The target is a Knr4/Smi1-like domain-containing protein from a Verrucomicrobiota bacterium.

Target sequence: MTNIGKDYIFIKKETIYMTLTDIFKKLKQKENFTFGEPQNDQQIRDLENELKVVFPESYKEFLSKYGYASWFGGSIYGVSKNPYYDLLRKNKLMREEKVPLDFNPLPKDAFLIKDYGDAYFLLYGMNSTRAGQVGMFLSESGYQEEQSWGSFEEFLEDYYC

Starting minibinder: SIREIYVIIMGILEEISQSIIDELKKKIDDDDEDQKKLEELADAFDLFAFRVKEIFNRLLKKE

Predicted complex (target, then binder):
């Protein structure tokens, strides 16, 4: 259940992106929707300090409302007592683990918000030249970027909705 | 093809790992020792998946 292998042809009709609220109205309808504990501003700032990234506002909103979220067919890392969805744990593994990540050290201005199968999804901090973008990188291709989105919302809408 | 097998295997591994961890989390309490063991298991699954990826990446590069 992934969008891996989608598409040589992408037809985008939207000229107005859905808000995070609208996106999660759809995602909440998916089977097994689960979320964690909402994060306050200080908790979010602590995460930014730990990862050394300034989060996009929509990702902060996501953390403040859900902590993390998962559903049938997807999930977005955040703050979770379930280690499989915990943002800091997943980023620590990717940044500091030499064996699993052959050549792709995590860019210092981005962080991992999801990985599944062969795909790794990075969100670029607001301090990046790619501020707010999401990139999908495939380990099969040596962690080459295969697709990108202009924002967290755009990624969620296109990939999960 | 080897590529098609790789995609299938990685999908299966991810689904199994997620399912096991999710189900175990439901059954353990918030005891620090149990939570730490769950994290160790998640780490083991992640490392296993990475080694499988490494093997297939080598196979995909061979002629």
């Amino acid at each position: 259940m992934t969008n891996i292998g989608k598409d040589y042809i992408f037809i985008k009709k939207e000229t107005i992106y859905m808000t995070l609220t609208d996106i999660f109205k759809k995602l909440k309808q998916k089977e097994n929707f689960t979320f964690g504990e909402p994060q306050n501003d200080q908790q979010i700032r602590d995460l930014e300090n730990e990862l050394k990234v300034v989060f996009p506002e929509s990702y902060k909103e996501f953390l403040s409302k859900y902590g993390y979220a998962s559903w049938f067919g997807g999930s977005i890392y955040g703050v979770s007592k379930n280690p499989y969805y915990d943002l800091l744990r997943k980023n620590k593994l990717m940044r500091e683990e030499k064996v699993p990540l052959d050549f792709n050290p995590l860019p210092k201005d981005a962080f991992l918000i999801k990985d599944y199968g062969d795909a790794y999804f990075l969100l670029y901090g607001m301090n990046s030249t790619r501020a707010g973008q999401v990139g999908m990188f495939l380990s099969e291709s040596g962690y080459q970027e295969e697709q990108s989105w202009g924002s967290f919302e755009e990624f969620l809408e296109d990939y999960y909705c | 093809s080897i590529r098609e097998i790789y995609v299938i295997i990685m999908g299966i591994l991810e689904e199994i790992s997620q399912s096991i961890i999710d189900e175990l989390k439901k059954k353990i309490d918030d005891d620090d020792e149990d939570q730490k063991k769950l994290e160790e298991l998640a780490d083991a699954f992640d490392l296993f998946a990475f080694r499988v990826k490494e093997i297939f990446n080598r196979l995909l590069k061979k002629e």

Every structure here, and every effect of a swap on binding, is predicted by computer rather than measured.

Does swapping the binder's D to L at position 46, E to K at 54 and L to R at 60 improve binding, or is it a liability? It is a predicted liability. All three sit in the second helix, but neither version has a reliable placement on the target, so contacts cannot explain why. The starting sequence remains the working design.

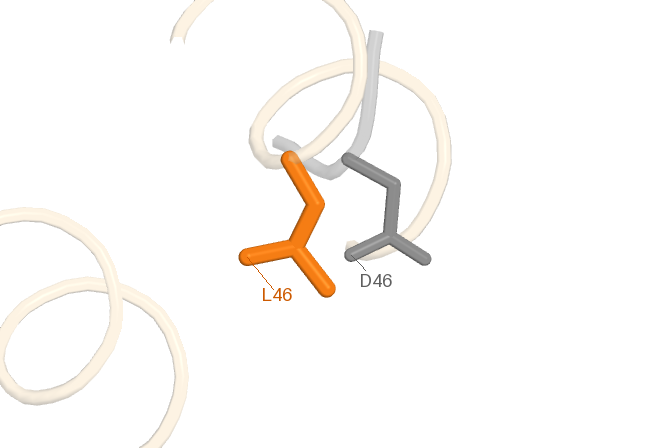
D to L at position 46, with the old binder overlaid on the new pose and no target residue near enough to draw; close-ups show old side chains gray, new ones orange and target residues blue. Here and below, any dashes link polar atoms that lie close in one sampled model; the description keeps to bonds found in a majority of the models.

After R to N at position 3, does the binder attach better? No, it is predicted to attach less well. The first helix loses a positive charge, and the binder's placement stays uncertain.

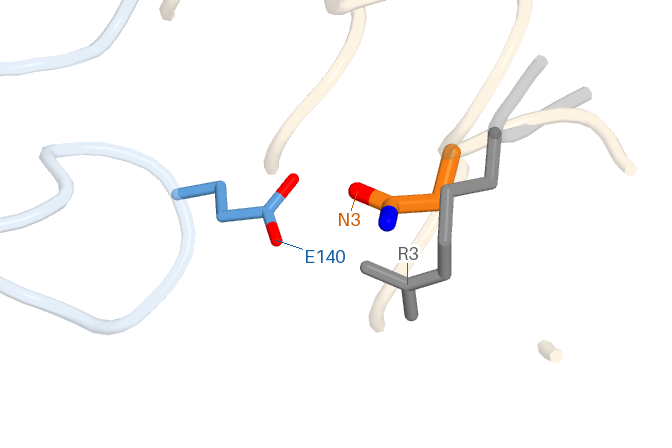
R to N at position 3, with target E140.

Would D to Y at position 22, D to E at 30 and L to R at 60 disrupt binding? Yes, predicted binding suffers. The swaps span both helices and the loop between them, with no dependable contacts to single one out.

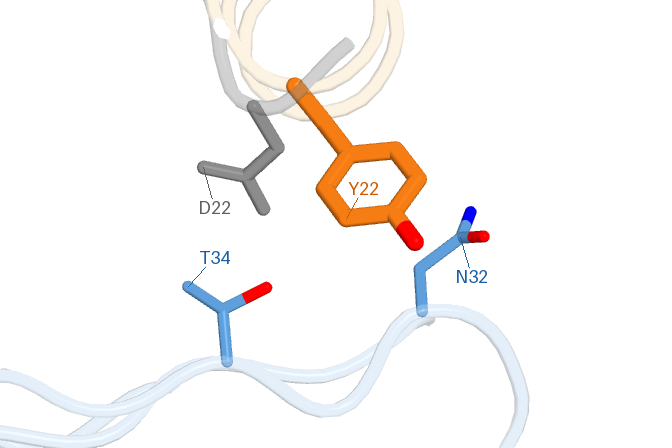
D to Y at position 22, with target N32 and T34, the old binder overlaid on the new pose.

With E to I at position 54, does the binder do worse than the working design? Yes, it is expected to bind worse. Trading this second-helix acid for a hydrophobic group still yields no clear interface.

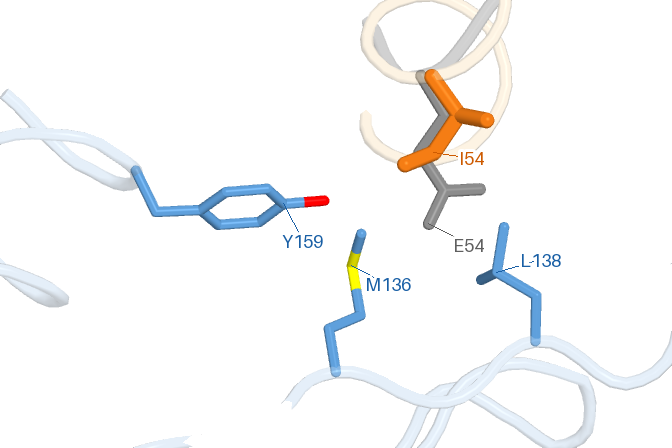
E to I at position 54, with target M136, L138 and Y159, the old binder overlaid on the new pose.

Does E to G at position 14 make a weaker binder? Yes, weaker in the prediction. Glycine removes the side chain and may loosen the first helix, though neither pose is firm enough to tell.

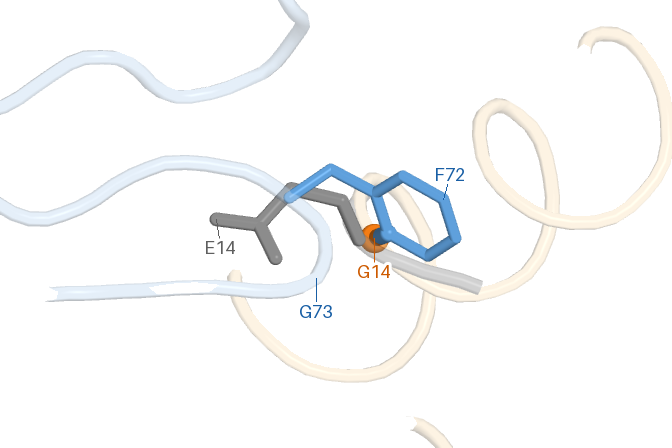
E to G at position 14, with target F72 and G73, the old binder overlaid on the new pose.

Do M to E at position 10, L to P at 38 and F to Y at 50 help or hinder? They are predicted to hinder, and the pose remains unsettled. Proline could distort the second helix, but this step does not isolate it.

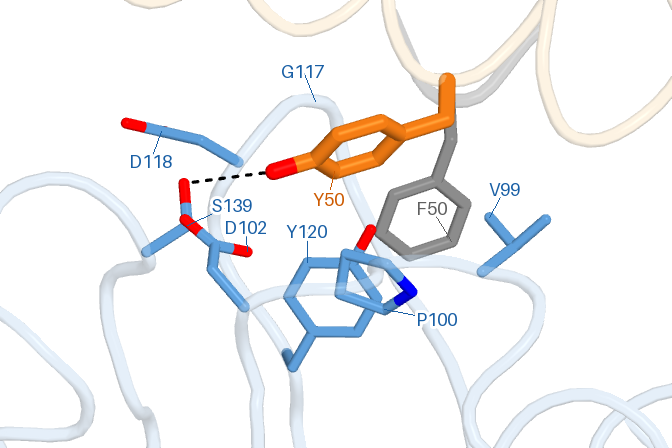
F to Y at position 50, with target V99, P100, D102, G117, D118, Y120 and S139, the old binder overlaid on the new pose.

After E to D at position 14, does the binder attach better? Yes, predicted attachment is far better, and this becomes the working design. A well-defined interface appears: the binder's D14 hydrogen-bonds to target Y84 and the backbone of G117, and rests against Y116, despite the like charge of D115 nearby. Since glycine fared poorly and glutamate is just one carbon longer, this spot probably suits a carboxylate with a short reach.

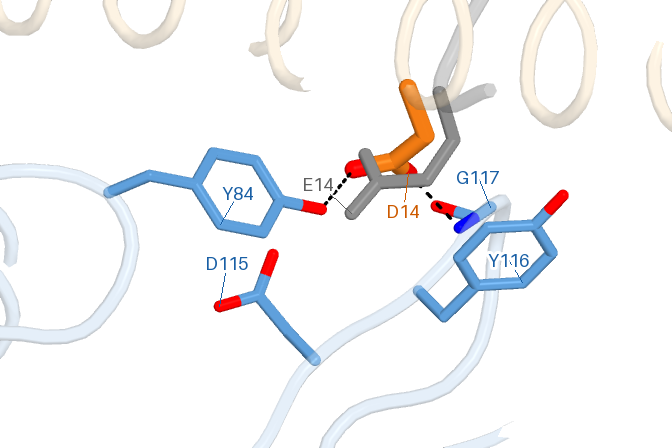
E to D at position 14, with target Y84, D115, Y116 and G117.

Would D to S at position 14, Q to L at 18 and E to K at 39 disrupt binding? Yes, predicted binding falls sharply and the pose becomes unreliable. Serine drops the carboxylate at 14, leucine cannot make the hydrogen bond from binder Q18 to target Y85, and lysine reverses a charge lying against target P83. Any of these could contribute.

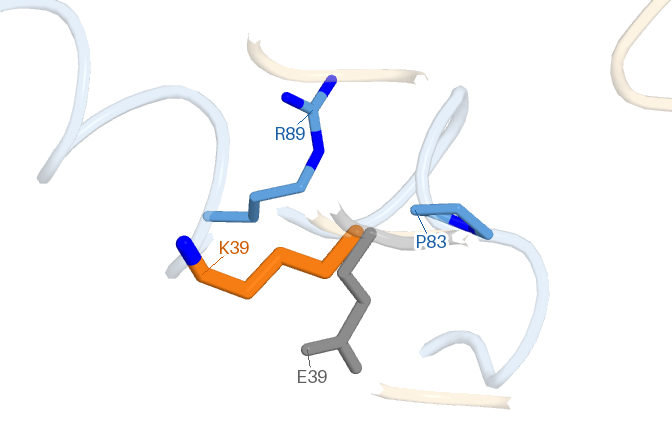
E to K at position 39, with target P83 and R89, the variant overlaid on the earlier pose.

With Q to E at position 18, does the binder do worse than the working design? No, it is expected to bind about the same, and the swap is not kept. Similar in shape to glutamine, this first-helix glutamate still touches target Y84 and hydrogen-bonds to Y85, and now packs against Y85 too. Small gains and a loss elsewhere bring no clear benefit.

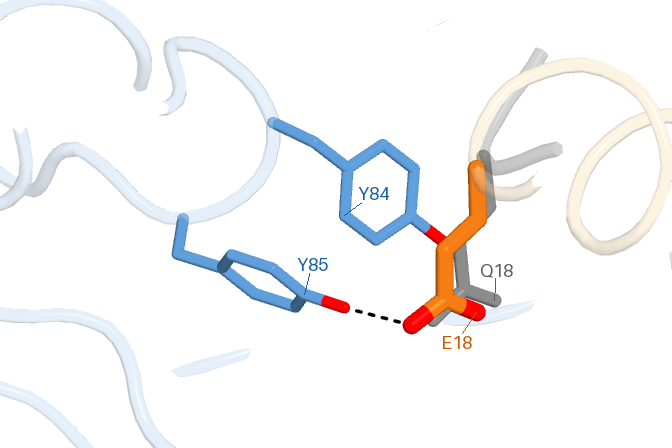
Q to E at position 18, with target Y84 and Y85.

Does K to E at position 53 make a weaker binder? No, a stronger one by prediction, so it joins the working design. The second-helix lysine hydrogen-bonded to target Y120 and the G117 backbone. Glutamate gives up the backbone bond but bonds to both Y120 and Y143 and nestles against S139. The two tyrosine hydroxyls likely make good donors for its carboxylate.

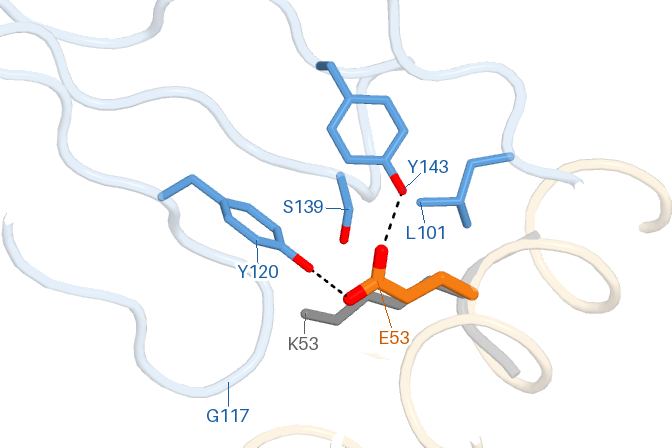
K to E at position 53, with target L101, G117, Y120, S139 and Y143.

Do R to E at position 3, Y to V at 6 and V to N at 7 improve binding, or are they a liability? They are a large predicted liability, leaving no trustworthy pose. Binder R3 formed a salt bridge with target E140, Y6 hydrogen-bonded to S139, and V7 grazed D118 and E140. An acid facing this acidic patch and the missing hydroxyl are both plausible causes.

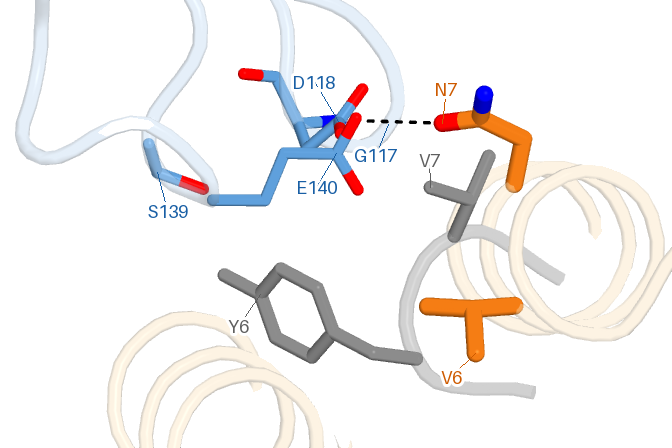
Y to V at position 6 and V to N at 7, with target G117, D118, S139 and E140.

After K to H at position 25, does the binder attach better? No, it is modelled as attaching less well. Both side chains lie against target K81 and N82, so local contacts offer no explanation, although binder F50 loses touch with target L101 farther away.

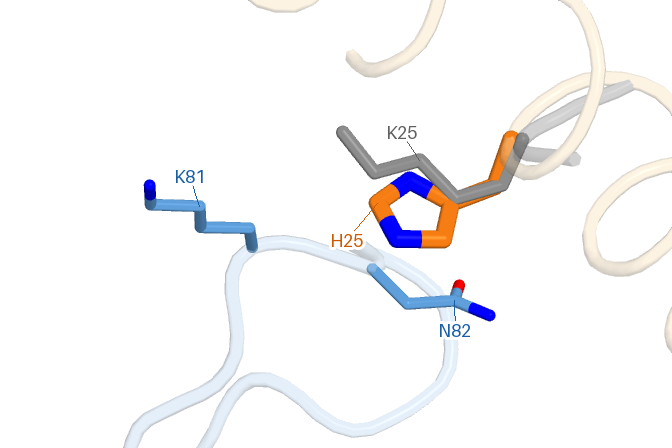
K to H at position 25, with target K81 and N82.

Would D to S at position 22 disrupt binding? Yes, severely in the prediction, with the pose no longer dependable. This first-helix aspartate hydrogen-bonded to target N82 and Y85. Serine is shorter and uncharged, and probably cannot anchor the helix to that loop as well.

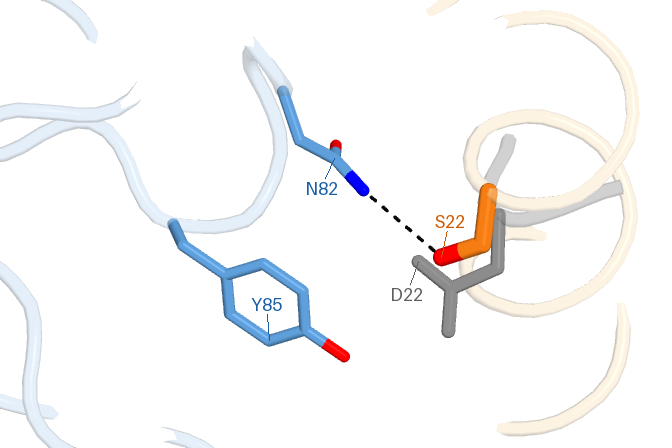
D to S at position 22, with target N82 and Y85.

With Y to K at position 6, Q to E at 18 and K to H at 25, does the binder do worse than the working design? No, it is expected to bind better, and all three are carried forward. Binder K6 gives up tyrosine's packing on target E140, keeps a hydrogen bond to S139 and adds a salt bridge to D118. The swaps at 18 and 25 make the contacts seen earlier, while binder D14 and D22 lose their hydrogen bonds to target Y84 and Y85, respectively. Neither of those two swaps helped alone, which points toward the lysine, but it is never tested by itself.

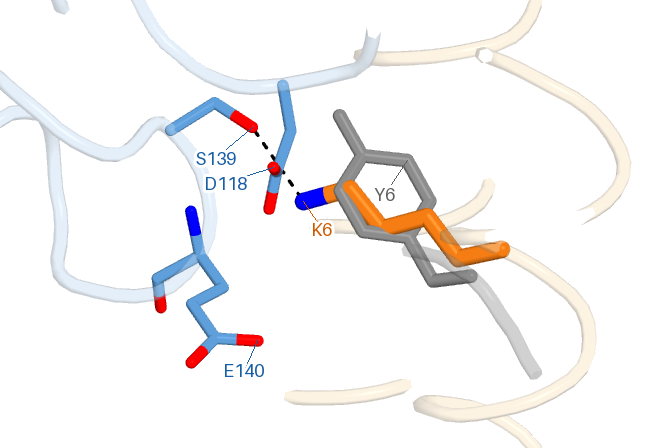
Y to K at position 6, with target D118, S139 and E140.

Does E to R at position 54 make a weaker binder? Yes, it is computed to be weaker. Glutamate hydrogen-bonded to the backbone of target L101, whereas arginine forms a salt bridge with D102. The backbone bond may be worth more than a charge pair that water can compete for.

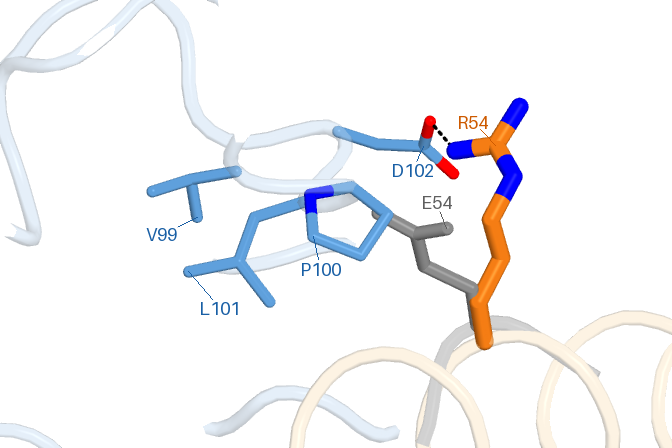
E to R at position 54, with target V99, P100, L101 and D102.

Does E to W at position 39 help or hinder? It is predicted to hinder greatly, and the binder loses its settled placement. Glutamate lay against target P83, where tryptophan's rigid double ring may be too bulky.

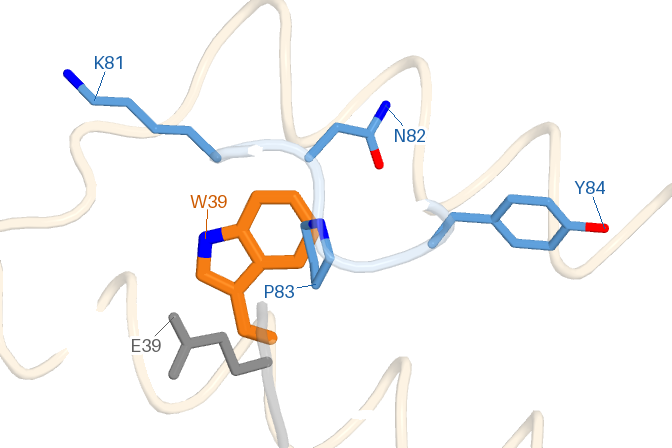
E to W at position 39, with target K81, N82, P83 and Y84, the variant overlaid on the earlier pose.

After G to K at position 11, E to I at 39 and A to T at 42, does the binder attach better? Yes, predicted attachment improves, and all three are kept. Glycine only brushed target Y116 and G117, whereas lysine packs against Y116. In the second helix, isoleucine keeps the contact with target P83 and adds R89, while threonine touches both as alanine did. Closer packing may explain the gain, but no single swap can take the credit.

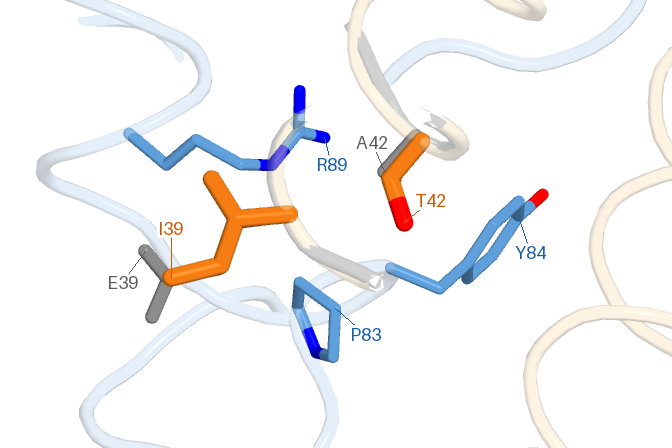
A to T at position 42 and E to I at 39, with target P83, Y84 and R89.

This is the best design overall, with a confidently modelled interface and far better predicted binding than the start: SIREIKVIIMKILDEISESIIDELHKKIDDDDEDQKKLIELTDAFDLFAFRVEEIFNRLLKKE

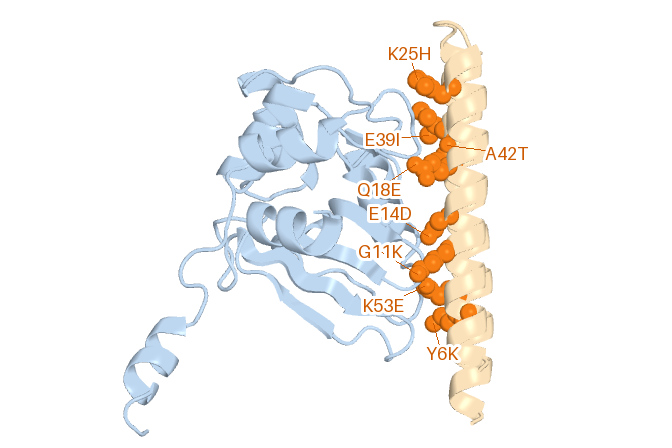
The final complex, with the target pale blue, the binder pale orange and side chains that differ from the start as orange spheres.

The predictions favor a binder that meets this target with both helices and with well-placed acids: aspartate at 14 beside target Y116 and G117, aspartate at 22 for N82, and glutamate at 53 for Y120 and Y143. Positive residues at binder positions 3 and 6 appear to suit the acidic patch of target D118 and E140. Position 18 accepts glutamine or glutamate against target Y84 and Y85.

The favored design also sets moderately sized side chains at 39 and 42 against target P83 and R89. Its D43 and D46 pair with the target's basic R89 and K90 region, and its L47 and F50 cover the stretch around target L93, M94, V99 and P100, though none of these binder positions is tested alone.

The predictions disfavor glycine or glutamate at 14, serine at 22, tryptophan at 39, and arginine or isoleucine at 54. Here a side chain's reach seems to matter as much as its charge, and a new salt bridge does not guarantee better predicted binding.